Biochemist: The target is a hydroxylase from Chloroflexota, or possibly one domain of it, and the binder is a 76-residue minibinder.

Target sequence: MTNERSLDEKLLEEGADWIAEMVSEELGGFIPSELCDLVMQAELKIRTETGDLLMDHDSMAERIMEIFIADPEVPTQDGAVSAFIVREILHWEDEFRSMAGHPRRVRG

Starting binder sequence: QNLSFLPFETRRKVVKEEFKDRPDIIKFLDALEAGKALEIPIEELIKLEKKTASSEDPYRAVRIEIRYTIWKLKNQ

Computed backbone of the complex, before any changes:
């Protein structure tokens, strides 16, 4: 394999299944790992573009939802993807990072 | 009370104190602190996960750690 990805990209790809499992259990429903991947990729893009590595989860969820609303592949209109669900995914991403030894601070 | 909002190290201390008279759970927590949790047979972790199936803390907090360990073993 000649392609290398940053640690954050590798970490997020590896953790998406675990995060989806935890969010699904907490909400009593099904959250696919593909949604968790999309949230974390959008988060990385936003932190990179703004340079704000500490952005709080509420602000991050609002920005991610702006991206998702503009994306015809993301089902935001039927309520399947909402700011609340995005915030839950961000919380469990932080739990995953802590257990993997790569914690992150966010303004809270 | 939801222990997920405690600082990570504080949460682990609370969980260990709450389970001080459960040798099966303490054995896992000691292995976790020693960096040896991945040496535990996955079948034993699955059995312990079932014993921590309560939705309430401190069982919930231990189950989170067990599920991460199982995930890590499957993705090595």
């Amino acid at each position: 394999m000649t392609n290398e990805r940053s640690l954050d990209e590798k970490l997020l790809e590896e953790g998406a299944d675990w995060i989806a499992e935890m969010v699904s259990e907490e909400l009593g429903g099904f959250i696919p790992s593909e949604l968790c991947d999309l949230v974390m990729q959008a988060e990385l893009k936003i932190r990179t573009e703004t340079g704000d590595l500490l952005m709080d989860h509420d602000s991050m969820a609002e920005r991610i939802m702006e991206i998702f609303i503009a994306d015809p592949e993301v089902p935001t209109q039927d309520g399947a993807v909402s700011a609340f669900i995005v915030r839950e995914i961000l919380h469990w991403e932080d739990e995953f990072r802590s257990m993997a030894g790569h914690p992150r601070r966010v303004r809270g | 009370q939801n222990l997920s909002f405690l600082p990570f190290e504080t949460r682990r201390k609370v969980v260990k104190e709450e389970f001080k008279d459960r040798p099966d759970i303490i054995k896992f927590l000691d292995a976790l602190e020693a960096g040896k949790a991945l040496e535990i047979p996955i079948e034993e972790l699955i059995k312990l996960e079932k014993k921590t199936a309560s939705s309430e803390d401190p069982y919930r907090a231990v189950r989170i750690e067990i599920r991460y360990t199982i995930w890590k073993l499957k993705n090595q």

What does the site look like?

Structural biologist: It is a helical surface. The target offers a hydrophobic patch that includes Trp18, Met22, Trp92, Phe96 and Met99, along with acidic residues such as Glu21, Glu25, Glu26, Glu88 and Glu95. The binder faces it mainly with its first and fourth helices. All the structures and outcomes here are computed predictions, not measurements. Each trial makes a change to the baseline, meaning the best design so far, and is compared with it.

Biochemist: Does Ile64Ala make this a weaker binder of the target?

Structural biologist: Yes, it is predicted to be weaker. Ile64, on the binder's fourth helix, rests against the target's Trp18, Trp92 and Met99. With alanine there, the binder cannot be placed reliably on the target. A methyl group is probably too small to fill the space between those large nonpolar side chains. The starting design remains the baseline.

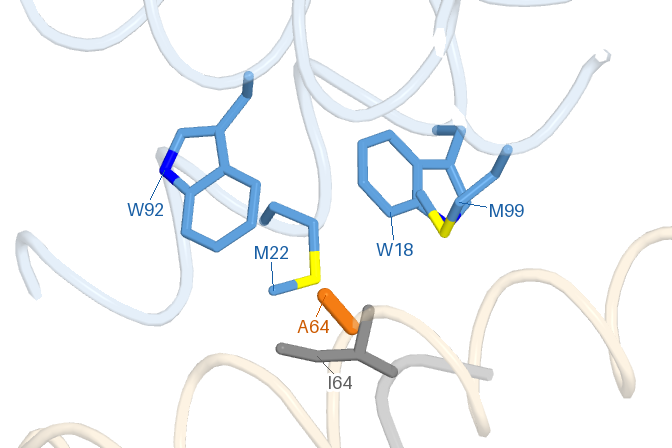
Ile64Ala, with the old side chain in gray, the new one in orange, and target residues Trp18, Met22, Trp92 and Met99 in blue. Only one of the repeated predictions is pictured each time, with dashes for its possible hydrogen bonds; a bond that most other predictions lack is treated as absent in the text.

Biochemist: Is the Arg11Glu variant worth pursuing for binding?

Structural biologist: No, it is expected to bind worse. Arg11, on the binder's first helix, forms a salt bridge with the target's Glu95, and the variant has no trustworthy bound arrangement. Reversing the charge would put one carboxylate near another, likely turning attraction into repulsion.

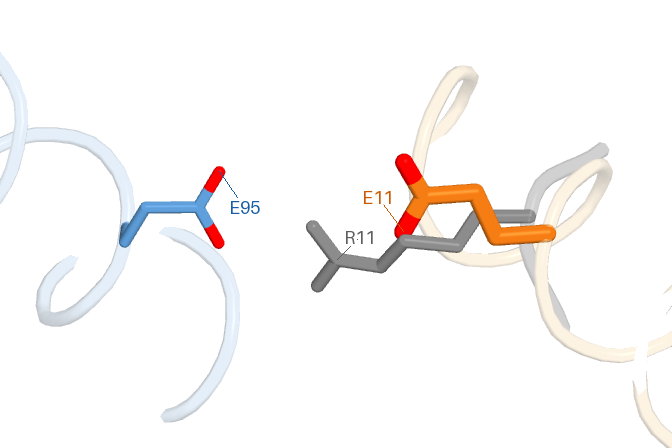
Arg11Glu laid onto the baseline pose, beside target Glu95.

Biochemist: Evaluate Arg63Phe: better binder, worse binder, or equivalent?

Structural biologist: A worse binder, by prediction. Arg63 reaches from the binder's fourth helix to pair with the target's Glu25. With phenylalanine, the binder's placement becomes uncertain. My reading is that an uncharged ring offers this acidic spot little in exchange for the salt bridge.

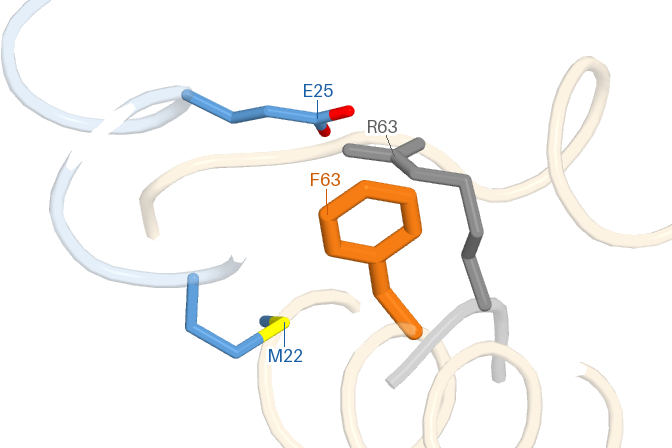
Arg63Phe with target residues Met22 and Glu25.

Biochemist: Is Ser4Arg likely to strengthen binding?

Structural biologist: Yes, and the predicted gain is large. Ser4 lies in a binder loop and only grazes the target's His91 and Glu95. Arginine lies against His91 and makes a salt bridge with the target's Glu88. Its length seems to carry a positive charge to a partner beyond serine's reach. This variant becomes the baseline.

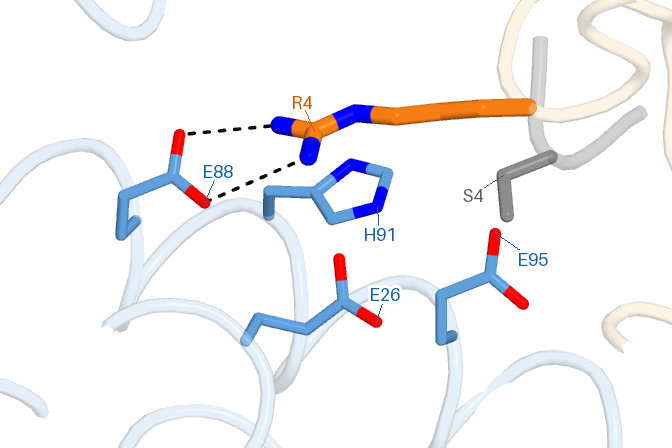
Ser4Arg with target residues Glu26, Glu88, His91 and Glu95.

Biochemist: Would you call Ile64Gly favourable or unfavourable for binding?

Structural biologist: Strongly unfavourable, as modelled. In the baseline, the isoleucine nestles against the target's Trp18, Trp92 and Met99, whereas the glycine variant yields no dependable complex. Glycine has no side chain to cover that patch, and its flexibility may also loosen the helix.

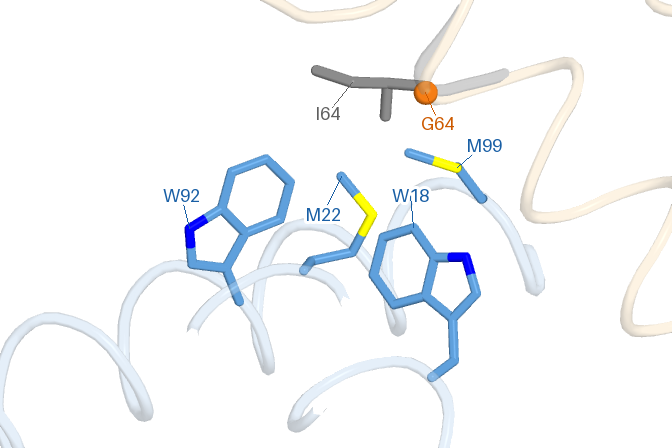
Ile64Gly laid onto the baseline pose, with target Trp18, Met22, Trp92 and Met99.

Biochemist: Does Ile64Pro weaken binding to the target?

Structural biologist: Yes, predicted binding is far weaker, and no convincing arrangement replaces the isoleucine's fit against the hydrophobic patch. Proline is nonpolar too, but its ring folds back onto the backbone and removes a hydrogen bond donor. It probably both falls short of the patch and distorts the binder's fourth helix.

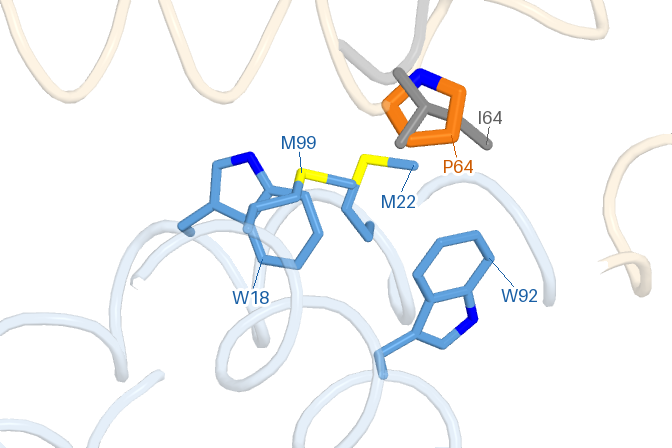
Ile64Pro with target residues Trp18, Met22, Trp92 and Met99.

Biochemist: Is Arg67Lys worth pursuing?

Structural biologist: Yes, it is predicted to bind better. Arg67, on the binder's fourth helix, forms salt bridges with the target's Glu21 and Glu25 and leans on Glu21 and Met22. Lysine keeps the positive charge and the same partners, so the contacts don't explain the gain. Lys67 joins Arg4 in the baseline.

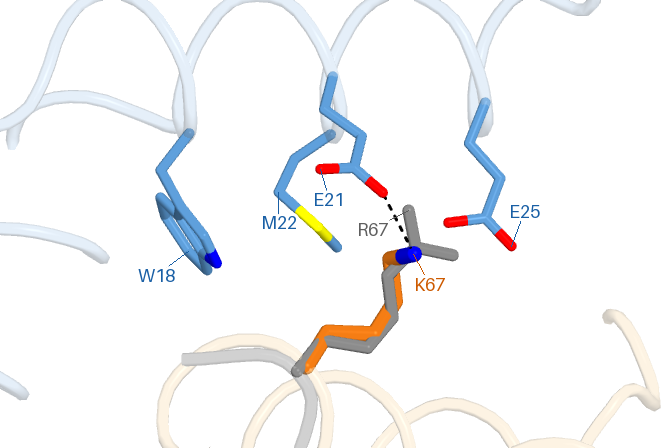
Arg67Lys with target residues Trp18, Glu21, Met22 and Glu25.

Biochemist: On this baseline, is Ile64Ala better, worse, or equivalent?

Structural biologist: Much worse in the prediction. Isoleucine sits snugly against the target's Trp18, Met22, Trp92 and Met99, while alanine merely brushes Trp18, Glu95 and Met99, and the binder shifts. Its Arg4 now touches the target's Asp94 and Glu95, and its Phe5 meets the target's Val106. However, binder Arg4 and Arg60 lose their respective salt bridges to target Glu88 and Glu26, and binder Phe8 leaves target Ser98. This suggests that the isoleucine helps hold the wider interface in register.

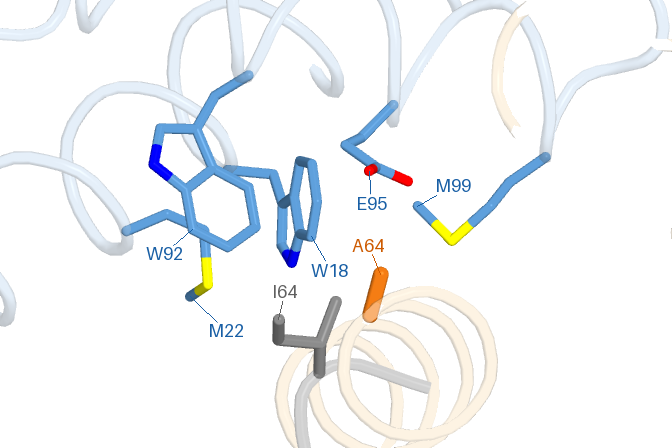
Ile64Ala with target residues Trp18, Met22, Trp92, Glu95 and Met99.

Biochemist: Tell me whether Tyr68Leu is favourable or unfavourable for binding.

Structural biologist: Unfavourable, by a wide computed margin. Tyr68, on the binder's fourth helix, lies against the target's Trp18, Phe96 and Met99. With leucine, it is unclear how the binder would sit. Hydrophobicity alone appears insufficient here, perhaps because leucine lacks the reach and flat face of the ring.

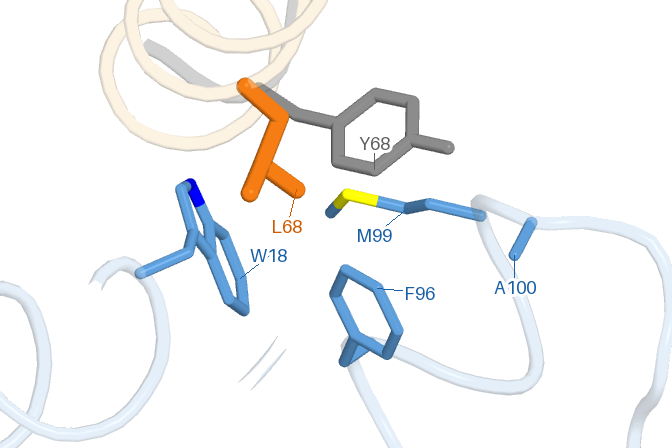
Tyr68Leu laid onto the baseline pose, with target Trp18, Phe96, Met99 and Ala100.

Biochemist: Does Arg60Tyr make the binder weaker?

Structural biologist: Yes, far weaker as modelled. Arg60, also on the binder's fourth helix, pairs with the target's Glu26. Tyrosine gives up that salt bridge and rests on the target's Trp92. Elsewhere, binder Arg4 gains a hydrogen bond to target His91, while binder Ile64 loses touch with target Met22. The new contacts apparently cannot repay the loss of charge pairing and packing.

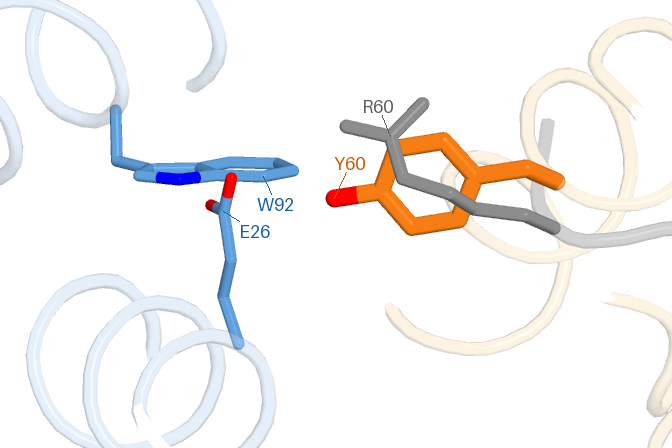
Arg60Tyr with target residues Glu26 and Trp92.

Biochemist: Is the Tyr68Trp variant worth pursuing for binding?

Structural biologist: No, it is expected to bind much worse. Tyrosine fits against the target's Trp18, Phe96 and Met99, but tryptophan leaves the complex poorly defined. Its larger ring system may crowd those neighbours. Taken with the leucine trial, this suggests that the position needs a particular size and shape.

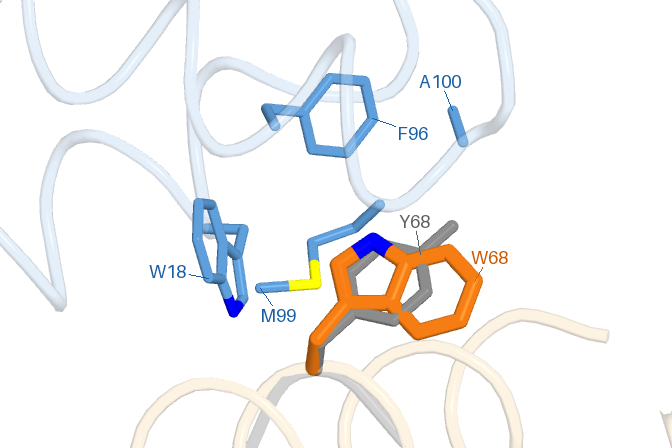
Tyr68Trp with target residues Trp18, Phe96, Met99 and Ala100.

Biochemist: Evaluate Lys67Ser: better, worse, or equivalent?

Structural biologist: A far worse binder, the prediction says. The lysine lies along the target's Glu21 and Met22 and pairs its charge with Glu21 and Glu25. The serine variant has no reliable placement. Being short and neutral, serine presumably cannot supply what lysine and arginine both offer these glutamates.

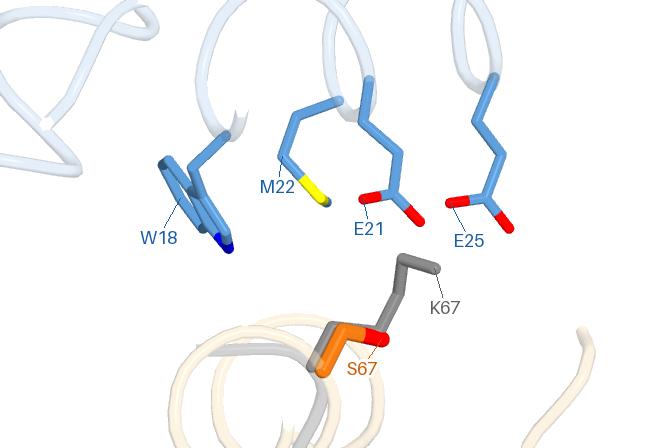
Lys67Ser laid onto the baseline pose, with target Trp18, Glu21, Met22 and Glu25.

Biochemist: Is Arg4Pro likely to strengthen binding?

Structural biologist: No, it is predicted to weaken it greatly. The arginine links the binder's loop to the target's Glu88 and His91, and with proline no credible binding mode emerges. Proline has no charge to offer the glutamate, and it may also restrict the loop's shape.

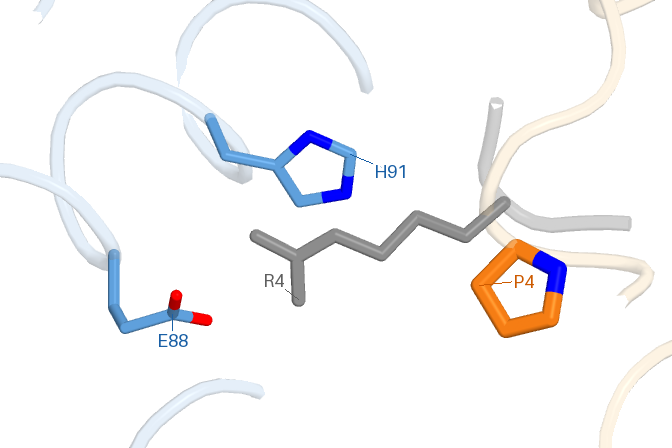
Arg4Pro with target residues Glu88 and His91.

Biochemist: Is Arg4Thr favourable or unfavourable?

Structural biologist: Very unfavourable for predicted binding, and the binder's position is again uncertain. Threonine can form hydrogen bonds, but it cannot reproduce arginine's salt bridge to the target's Glu88 and has less surface to lay against His91. Since it fares badly without proline's backbone constraint, lost charge and reach are the likelier common cause.

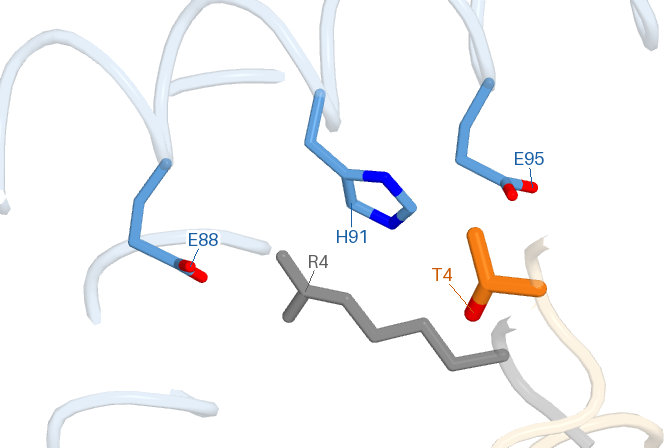
Arg4Thr laid onto the baseline pose, with target Glu88, His91 and Glu95.

Biochemist: Does Arg4Ser, which restores the starting residue, make this a weaker binder?

Structural biologist: Yes, much weaker by computation. In place of arginine's contacts with the target's Glu88 and His91, the serine has a backbone hydrogen bond to the target's Ser98. Binder Ile64 also parts from target Met22. That hydrogen bond looks like a poor substitute for the salt bridge and packing, and the baseline keeps Arg4.

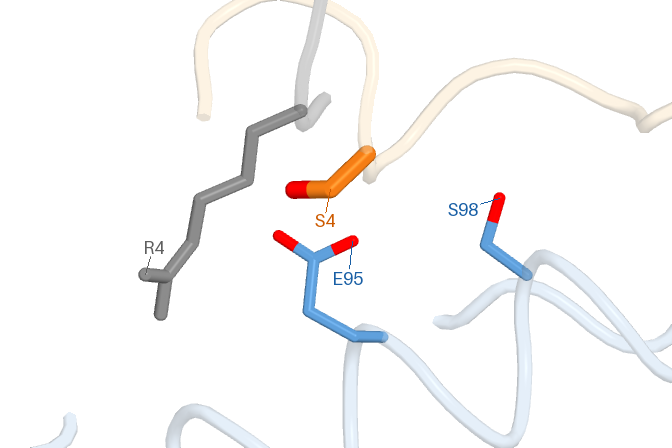
Arg4Ser with the baseline binder laid onto the new pose, beside target Glu95 and Ser98.

Biochemist: Is Phe8Leu worth pursuing for binding?

Structural biologist: Yes, its modelled binding is better. Phe8, on the binder's first helix, rests on the target's Ser98 and Met99, and leucine touches the same residues. The smaller side chain might settle in more comfortably, though the contacts themselves reveal no reason. Leu8 is carried into the baseline.

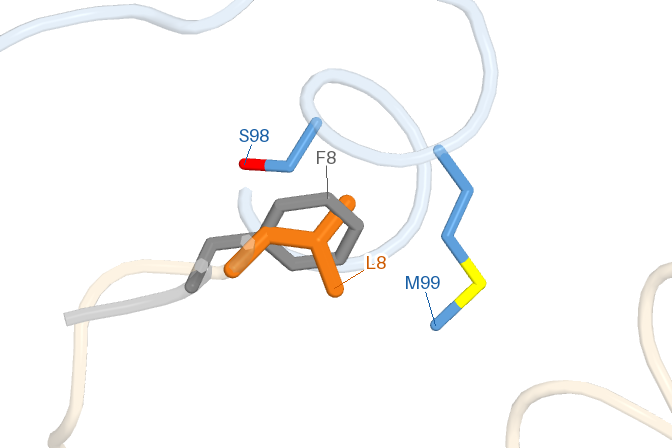
Phe8Leu with target residues Ser98 and Met99.

Biochemist: Evaluate Arg11Pro: better binder, worse binder, or equivalent?

Structural biologist: Worse, with a large predicted loss. The arginine pairs with the target's Glu95, while the proline variant cannot be positioned with any certainty. Like glutamate at this position, proline removes the positive charge, which probably matters in both cases. It may also disrupt the binder's first helix.

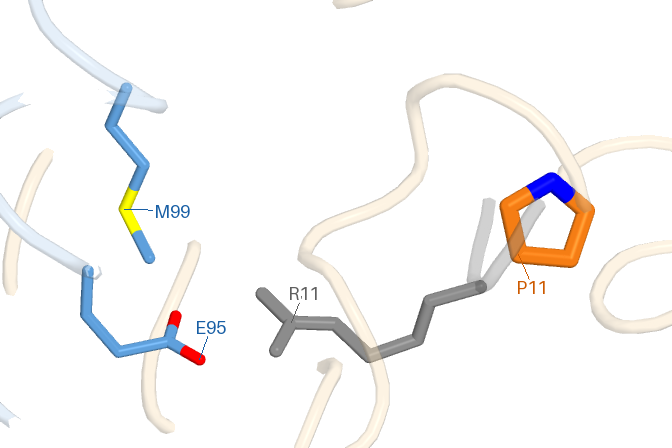
Arg11Pro laid onto the baseline pose, with target Glu95 and Met99.

Biochemist: Which design comes out best overall?

Structural biologist: The Ser4Arg/Phe8Leu/Arg67Lys variant. It is predicted to bind far better than the starting design, and its interface is modelled with confidence.

Its sequence is: QNLRFLPLETRRKVVKEEFKDRPDIIKFLDALEAGKALEIPIEELIKLEKKTASSEDPYRAVRIEIKYTIWKLKNQ

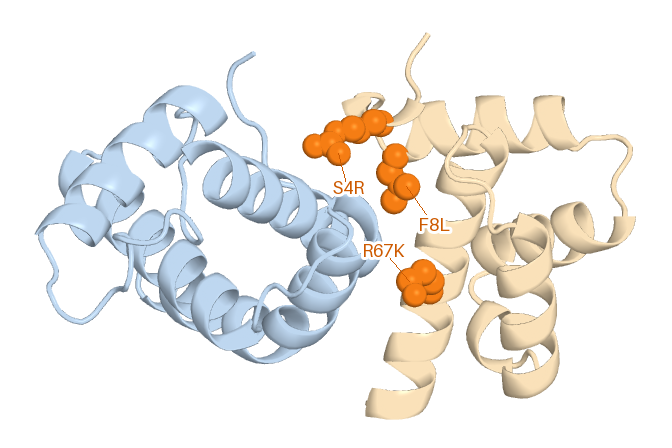
The whole Ser4Arg/Phe8Leu/Arg67Lys complex, with the target in pale blue, the binder in pale orange and the changed side chains as orange spheres.

Biochemist: So what does this target want from a binder?

Structural biologist: The predictions favour a closely fitted hydrophobic centre, with long, positively charged side chains around it. At the centre, binder Ile64 covers the target's Trp18, Met22, Trp92 and Met99, and binder Tyr68 meets the target's Trp18, Phe96 and Met99. Binder Trp71 lies against the target's Glu14, Trp18 and Phe96, although no trial tests its contribution. At binder position 8, leucine is preferred to phenylalanine.

Around that centre, the binder's Arg4, Arg11, Arg60 and Arg63 pair with the target's Glu88, Glu95, Glu26 and Glu25, respectively. At binder position 67, facing the target's Glu21 and Glu25, lysine is favoured over arginine.

The predictions argue against trading those positive charges for short, aromatic or acidic side chains, shrinking Ile64, replacing Tyr68 with leucine or tryptophan, and putting proline in the contacting helices or at loop position 4.